# A nanobody against a Streptomyces YwqJ-like deaminase

The surface that the nanobody covered on this Streptomyces YwqJ-like deaminase was built from helices and their neighbouring loops, with aromatic side chains set among many acidic ones. All structures and shifts in binding described here came from computation on predicted interfaces, not from measurement.

Target sequence: MNPRAKVYPRLPPTVGTLVFAGRSYSRPVIDYSRSPHLHPVLQELFDSLWSDKRVPHAGRCVEAALVSDRMWAMQEHWGDRRMDDFWVGEFFESAATTITVTRAGRVDDPAHGTYEPPCSSCTVMLDYFRIGAGPEPLR

Starting nanobody: QVQLQESGGGLVQAGGSLRLSCAASGNTSSIDRMGWYRQAPGKEREFVAGIFDGIPRYADSVKGRFTISRDNAKNTVYLQMNSLKPEDTAVYYCAATLRGLVGIYWGQGTQVTVSS

Predicted structure:
Amino acid sequence: MNPRAKVYPRLPPTVGTLVFAGRSYSRPVIDYSRSPHLHPVLQELFDSLWSDKRVPHAGRCVEAALVSDRMWAMQEHWGDRRMDDFWVGEFFESAATTITVTRAGRVDDPAHGTYEPPCSSCTVMLDYFRIGAGPEPLR
Amino acid sequence: QVQLQESGGGLVQAGGSLRLSCAASGNTSSIDRMGWYRQAPGKEREFVAGIFDGIPRYADSVKGRFTISRDNAKNTVYLQMNSLKPEDTAVYYCAATLRGLVGIYWGQGTQVTVSS
């Protein structure tokens, strides 16, 4: 066995929708081998997770990409200064922020369009920044 | 309503250690984060360390020297400060946030002075 080989688990493609202050932002994730350009504060959160909360693809799921996009937009309020984690959560909560993730794939796949719950790493991120998980789709 | 009371500040020689405590009282069941900020004369208040659900976060300037911990039963957060330097001299403020409420609750602050 080559102990240095990195293996990213095969994960279904997803589409995520973040609602922030009543505006919707959507992203797909198809190729988990590509890391999004995470905001440094968010990357540090994932790096600080305990081993039982960290999945191999931590930081690569659509929830992380959506949150990172919003944090980059917020960065303008801090200019060149490091964002304050306490205030970032306040902004997300004040904006009534939620994320809903669904599976995306072939239209004839029975899993297509079904709700995808967050992984353990993204669950911590969502709680940390006070972001609501969107409701599961009704049947 | 949450009240925060710091203790443990004082004067210490460079290389020394101090342990700060911050006890929360009032409606403490909603507290999701506790942490520490500091403010030196003429500077803006800056983040030092915070803890959420057992996950610690540190400013780069204190990583490896400071350790944050929380006793949930006592609603108390601790900051163990080792290898103190004169540039750590500041008023240290306890901070908390409550789930569902906007804003940061602050303590009155405790002075830490590190002499060379």

Residues are numbered sequentially along each chain, not by an antibody scheme. Each trial altered the nanobody and was compared with the reference, the best design up to that point.

## Around the target's Phe86 and Arg130

Trial 1 made the CDR3 change A95G, and predicted binding was weaker. Ala95 had rested against the target's Phe86, and the variant could not be docked with confidence. Glycine removes a methyl group and loosens the backbone, either of which could have mattered.

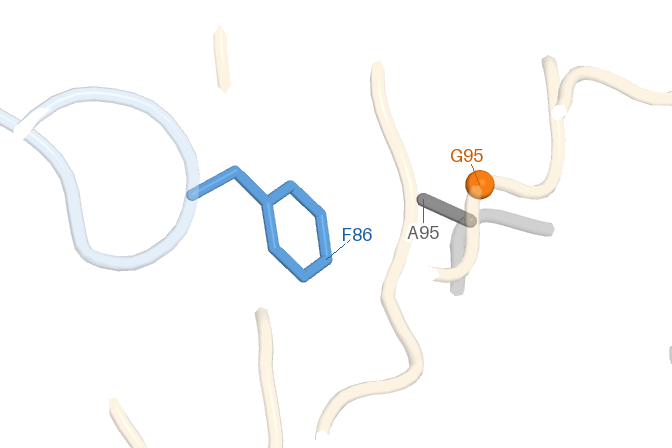
A95G beside the target's Phe86, with the old side chain in gray, the new one in orange and target residues in blue. Only one of the repeated predictions is pictured each time, with dashes for its possible hydrogen bonds; only those that persist from model to model count as bonds in the text.

Trial 2 combined D32R and R33A in CDR1, giving far weaker predicted binding. Asp32 had formed a salt bridge with the target's Arg130, while Arg33 lay against Phe86 and hydrogen-bonded to the Tyr128 backbone. No reliable pose emerged, and the effects of reversing one charge and removing another could not be separated.

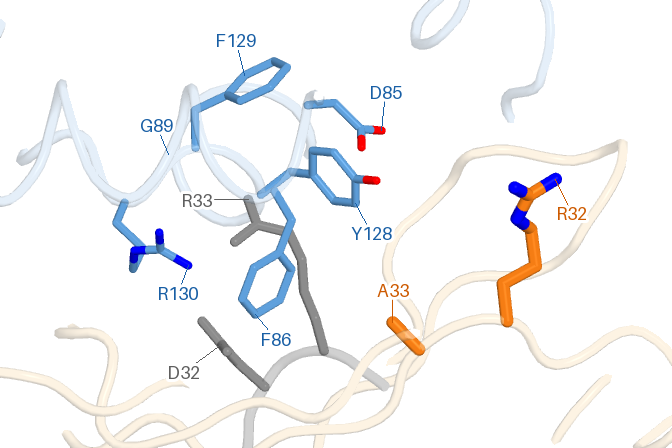
D32R and R33A with target residues including Phe86, Tyr128 and Arg130.

With R99T in CDR3, trial 3 weakened predicted binding. Arg99 had only grazed the target's Glu93, Asp127 and Arg130, yet the variant's placement became uncertain. Those light contacts explain little, although a positive charge may have suited the acidic surroundings.

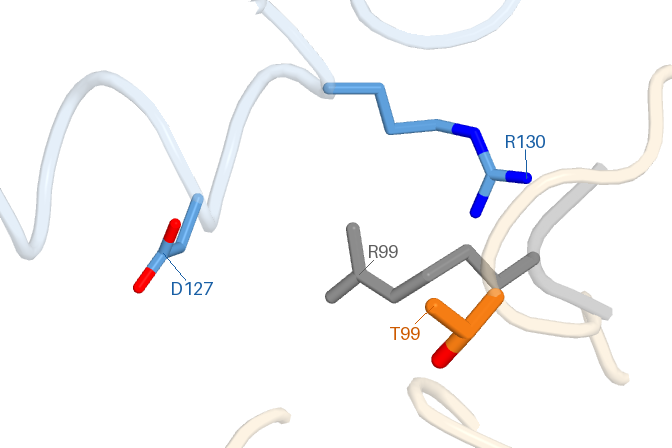
R99T near the target's Asp127 and Arg130.

## CDR2 and its partners in the other loops

Trial 4 introduced I55L in CDR2, and predicted binding was stronger. Ile55 had merely brushed the target, whereas Leu55 settled against its Leu49 and Trp50. Leucine branches farther from the backbone, which probably fitted this hydrophobic patch better. The variant became the reference.

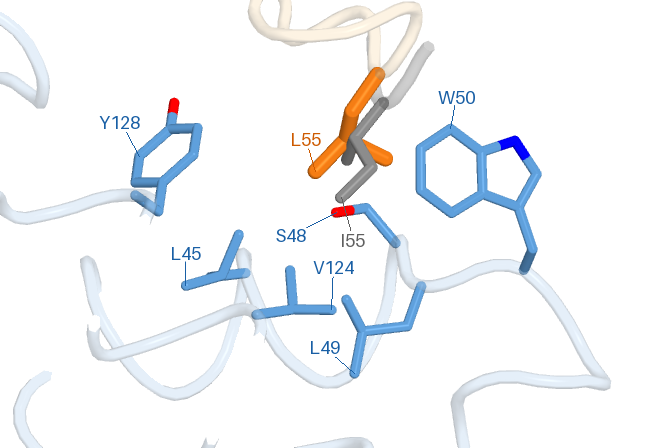
I55L among target residues including Leu49 and Trp50.

Predicted binding was far weaker in trial 5, which paired D32R with R57N in CDR2. Arg57 had hydrogen-bonded to the target's Val41 backbone, leaned on Glu44 and Leu45, and formed a salt bridge with Asp85. Asparagine lacks that reach and charge, but Asp32 was replaced too, so the lack of a dependable pose could reflect either change.

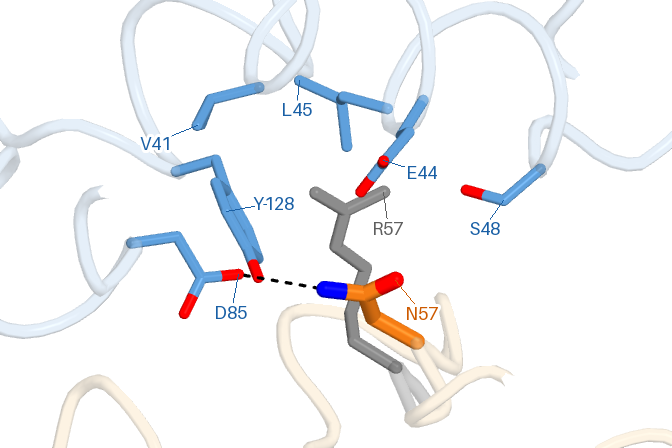
R57N with target residues including Val41, Glu44, Leu45 and Asp85.

Trial 6, F52M in CDR2, gave weaker predicted binding. Methionine touched the same target residues as phenylalanine, Asp127 and Tyr128, so the contacts offered no explanation. A rigid, flat ring may simply have fitted there better than a flexible chain.

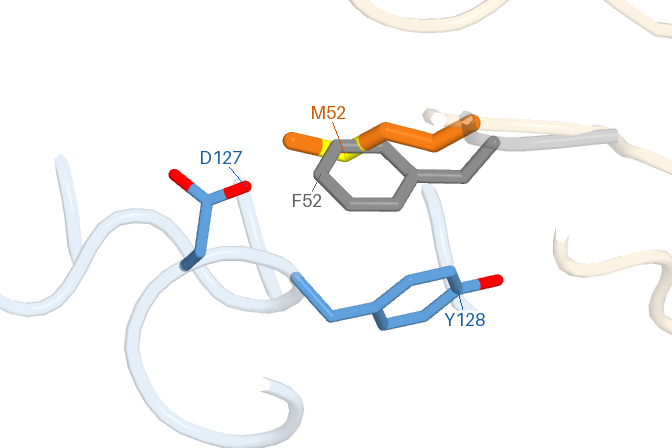
F52M against the target's Asp127 and Tyr128.

In trial 7, R99I and I104W in CDR3 left predicted binding far weaker. In this reference, Arg99 formed a salt bridge with the target's Asp127, and Ile104 nestled against Phe86 and Trp87. The variant found no convincing placement; lost charge, the bulk of tryptophan or both could have been responsible.

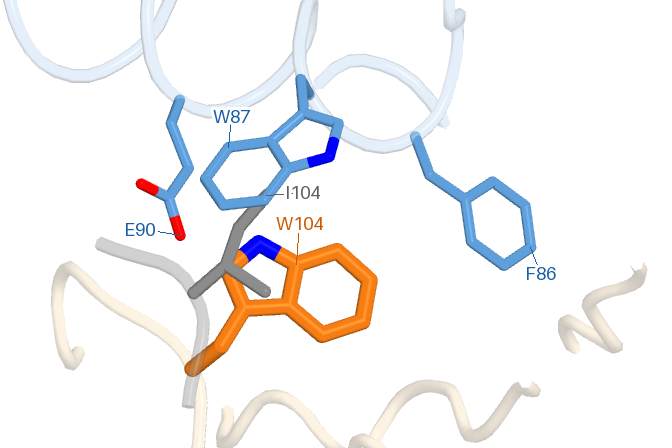
I104W beside the target's Phe86, Trp87 and Glu90.

## The aromatic patch and the CDR3 backbone

Trial 8 tested R33A alone, and predicted binding was far weaker. Arg33 had lain against the target's Phe86 and Tyr128 and hydrogen-bonded to the latter's backbone. Alanine can supply neither the long packing surface nor a side-chain hydrogen bond, and this single change was enough to leave the pose unresolved.

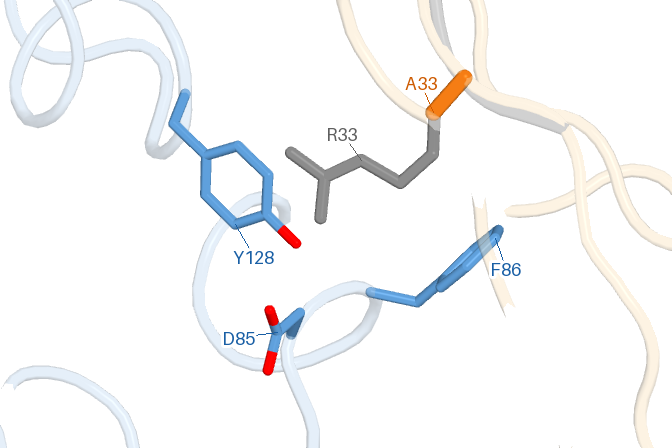
R33A, laid onto the earlier design's pose, with the target's Asp85, Phe86 and Tyr128.

Trial 9 joined R33S to G103A, also with far weaker predicted binding. Besides the contacts of Arg33, the reference had a hydrogen bond from the Gly103 backbone to the target's Glu90; the variant had no trustworthy pose. Serine was probably too short, as alanine had been, but the share due to G103A remained unknown.

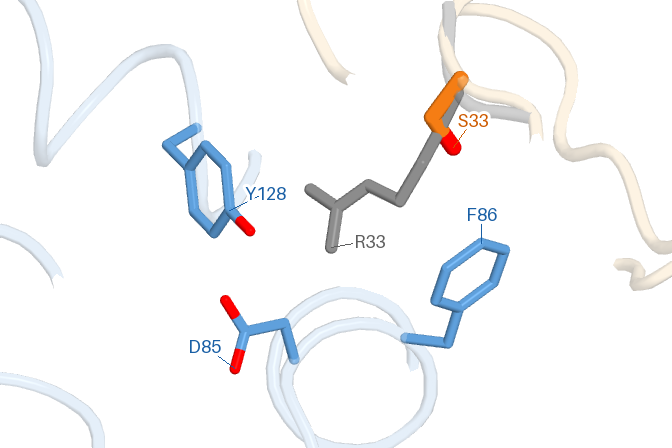
R33S, laid onto the earlier design's pose, with the target's Asp85, Phe86 and Tyr128.

G100V and L101P, in trial 10, weakened predicted binding. Gly100 had skimmed the target's Glu93 and Arg130, and the Leu101 backbone had hydrogen-bonded to Arg130. Neither replacement kept a stable contact. The Gly103 bond to Glu90 and the packing of framework Phe47 on Asp84 also vanished, suggesting that these more constrained residues had reshaped the loop.

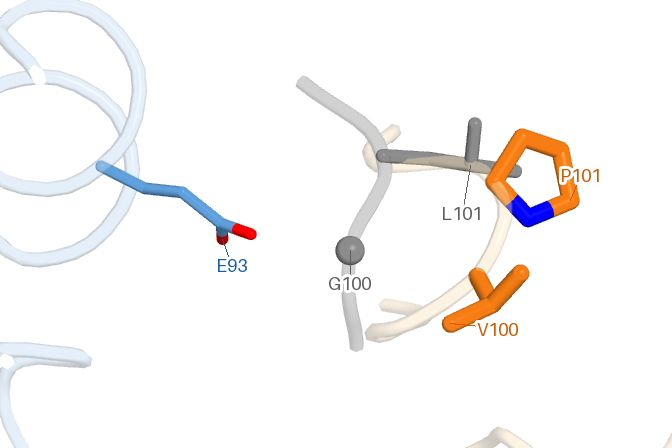
G100V and L101P near the target's Glu93.

Predicted binding was weaker with G103K in trial 11. Despite its complementary charge, lysine hardly reached the target's Glu90, and the backbone hydrogen bond was lost. Glycine probably allowed a close approach that a side chain hindered.

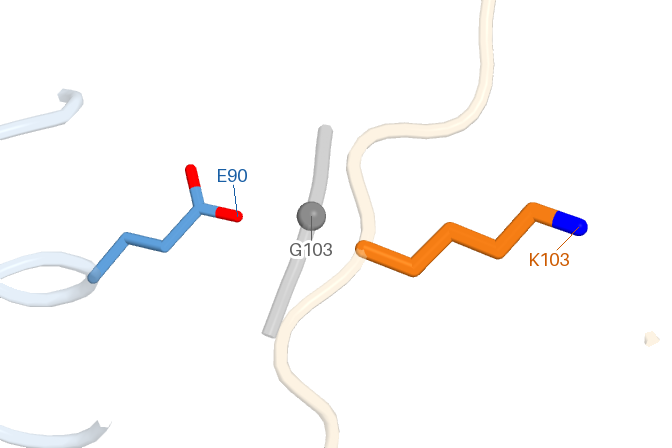
G103K beside the target's Glu90.

Trial 12 made A95P, and predicted binding became far weaker. Proline still touched the target's Phe86. Elsewhere, the nanobody's Glu44 gained a salt bridge to the target's Arg81, and its Phe47 lost contact with Asp84. These shifts hardly explain so large a drop; as with glycine, the backbone at the base of CDR3 may have been disturbed.

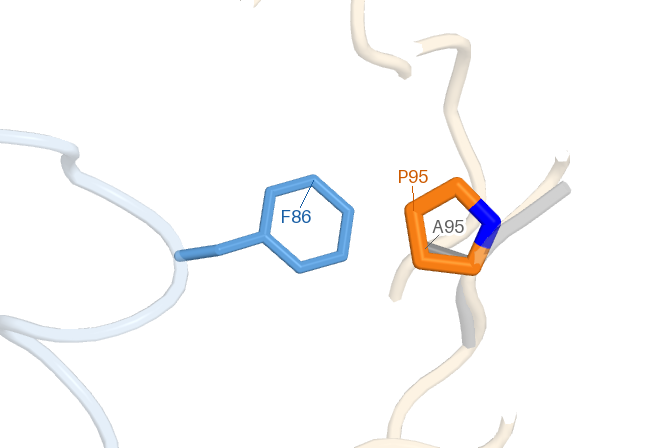
A95P against the target's Phe86.

Trial 13 paired R57I with L101S, and predicted binding was far weaker here too. The complex could not be modelled reliably. Isoleucine cannot reproduce the bonds from Arg57 to the target's Val41 backbone and Asp85, whereas serine could in principle have kept the backbone bond to Arg130. That points toward position 57, though neither change was isolated.

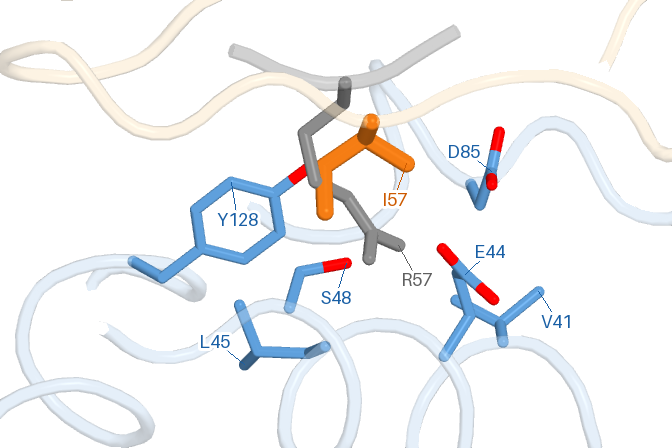
R57I with target residues including Val41, Glu44, Leu45 and Asp85.

## The target's Asp127 and Trp50

Trial 14 combined D32N and L101R, producing stronger predicted binding. In place of the salt bridge, Asn32 lay against the target's Arg130 and hydrogen-bonded to the Asp127 backbone, something its amide can do and a carboxylate cannot. Arg101 kept the backbone bond to Arg130. The nanobody's Thr97 switched from hydrogen bonding to packing against Arg130, and Leu55 slipped off Leu49 and Trp50. Neither change could be credited alone, and both entered the reference.

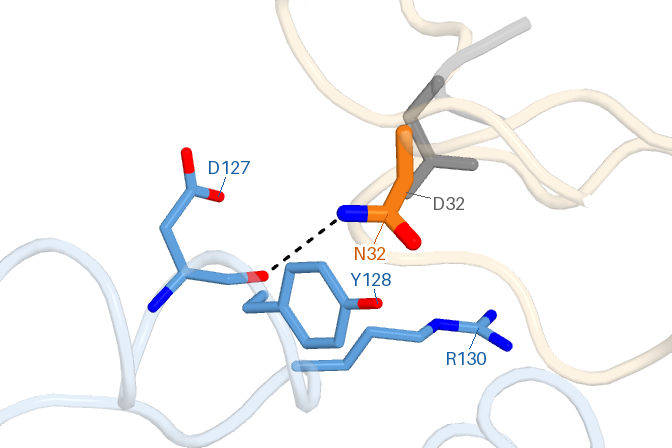
D32N with the target's Asp127, Tyr128 and Arg130.

With G54I in CDR2, trial 15 strengthened predicted binding. Gly54 had made no lasting contact, whereas Ile54 pressed against the target's Trp50, joined by the nanobody's Asp53 and Leu55. Covering the indole ring apparently outweighed the costs: Ala95 and Ile104 left Phe86, Phe47 left Asp84, and Arg57 came near the like-charged Arg82 of the target. This change was carried forward.

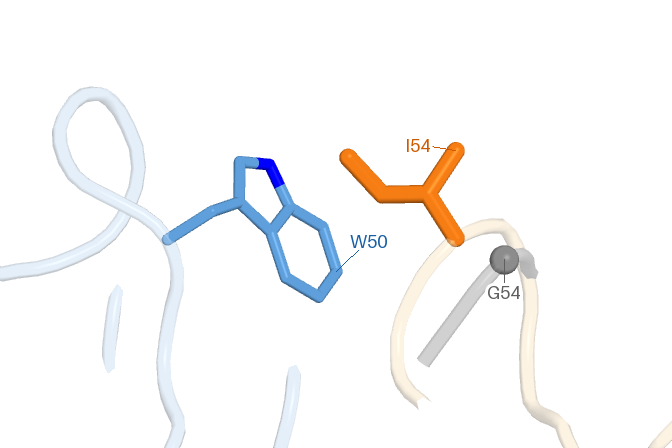
G54I beside the target's Trp50.

In trial 16, N32R made predicted binding far weaker. Arg32 kept the bond to the target's Asp127 backbone and added a salt bridge to that residue, but brought its positive charge close to Arg130. Although Phe47 regained Asp84, the nanobody's Arg33 lost a hydrogen bond to Tyr128, Gly100 lost one to Glu93, and Leu55 left Trp50. Repulsion or bulk plausibly shifted the interface, consistent with both earlier trials containing Arg32.

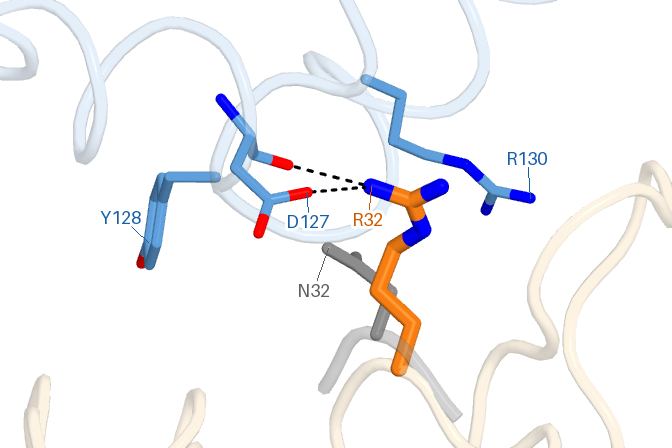
N32R with the target's Asp127, Tyr128 and Arg130.

## What the target's surface favored

The best design came from trial 15 and carried D32N, G54I, I55L and L101R. Its interface was modelled with confidence, and its predicted binding was far stronger than that of the starting nanobody.

Final sequence: QVQLQESGGGLVQAGGSLRLSCAASGNTSSINRMGWYRQAPGKEREFVAGIFDILPRYADSVKGRFTISRDNAKNTVYLQMNSLKPEDTAVYYCAATLRGRVGIYWGQGTQVTVSS

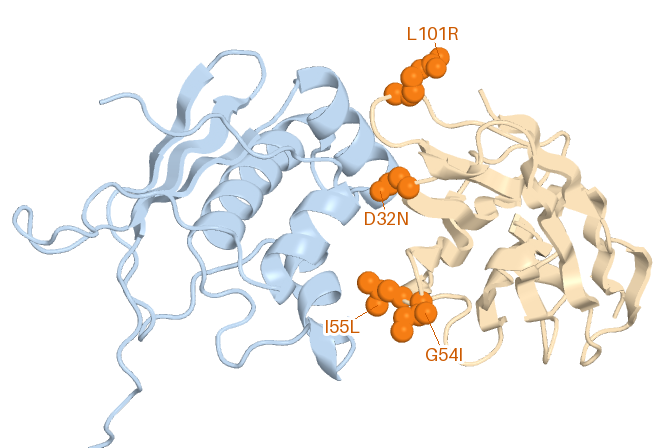
The whole final complex, with the target in pale blue, the nanobody in pale orange and side chains that differ from the start as orange spheres.

The predictions favored a long, positive side chain at nanobody position 33, where arginine spanned the target's Asp85, Phe86 and Tyr128. Arginine also suited position 99, opposite Asp127, and position 57, opposite Glu44 and Asp85, although 57 was only tested in paired changes. Hydrophobic contact was best supplied by Ile54 and Leu55 at the target's Trp50 and by aromatic Phe52 at Tyr128. Beside the target's Arg130, neutral Asn32 was preferred when accompanied by Arg101.

In CDR3, the predictions favored keeping Ala95 and, less certainly for position 100, the glycines at 100 and 103, whose backbones bonded to the target's Glu93 and Glu90. They argued against shortening Arg33, placing glycine or proline at 95, and introducing positive charge at 32 or 103, even with an acidic target residue nearby.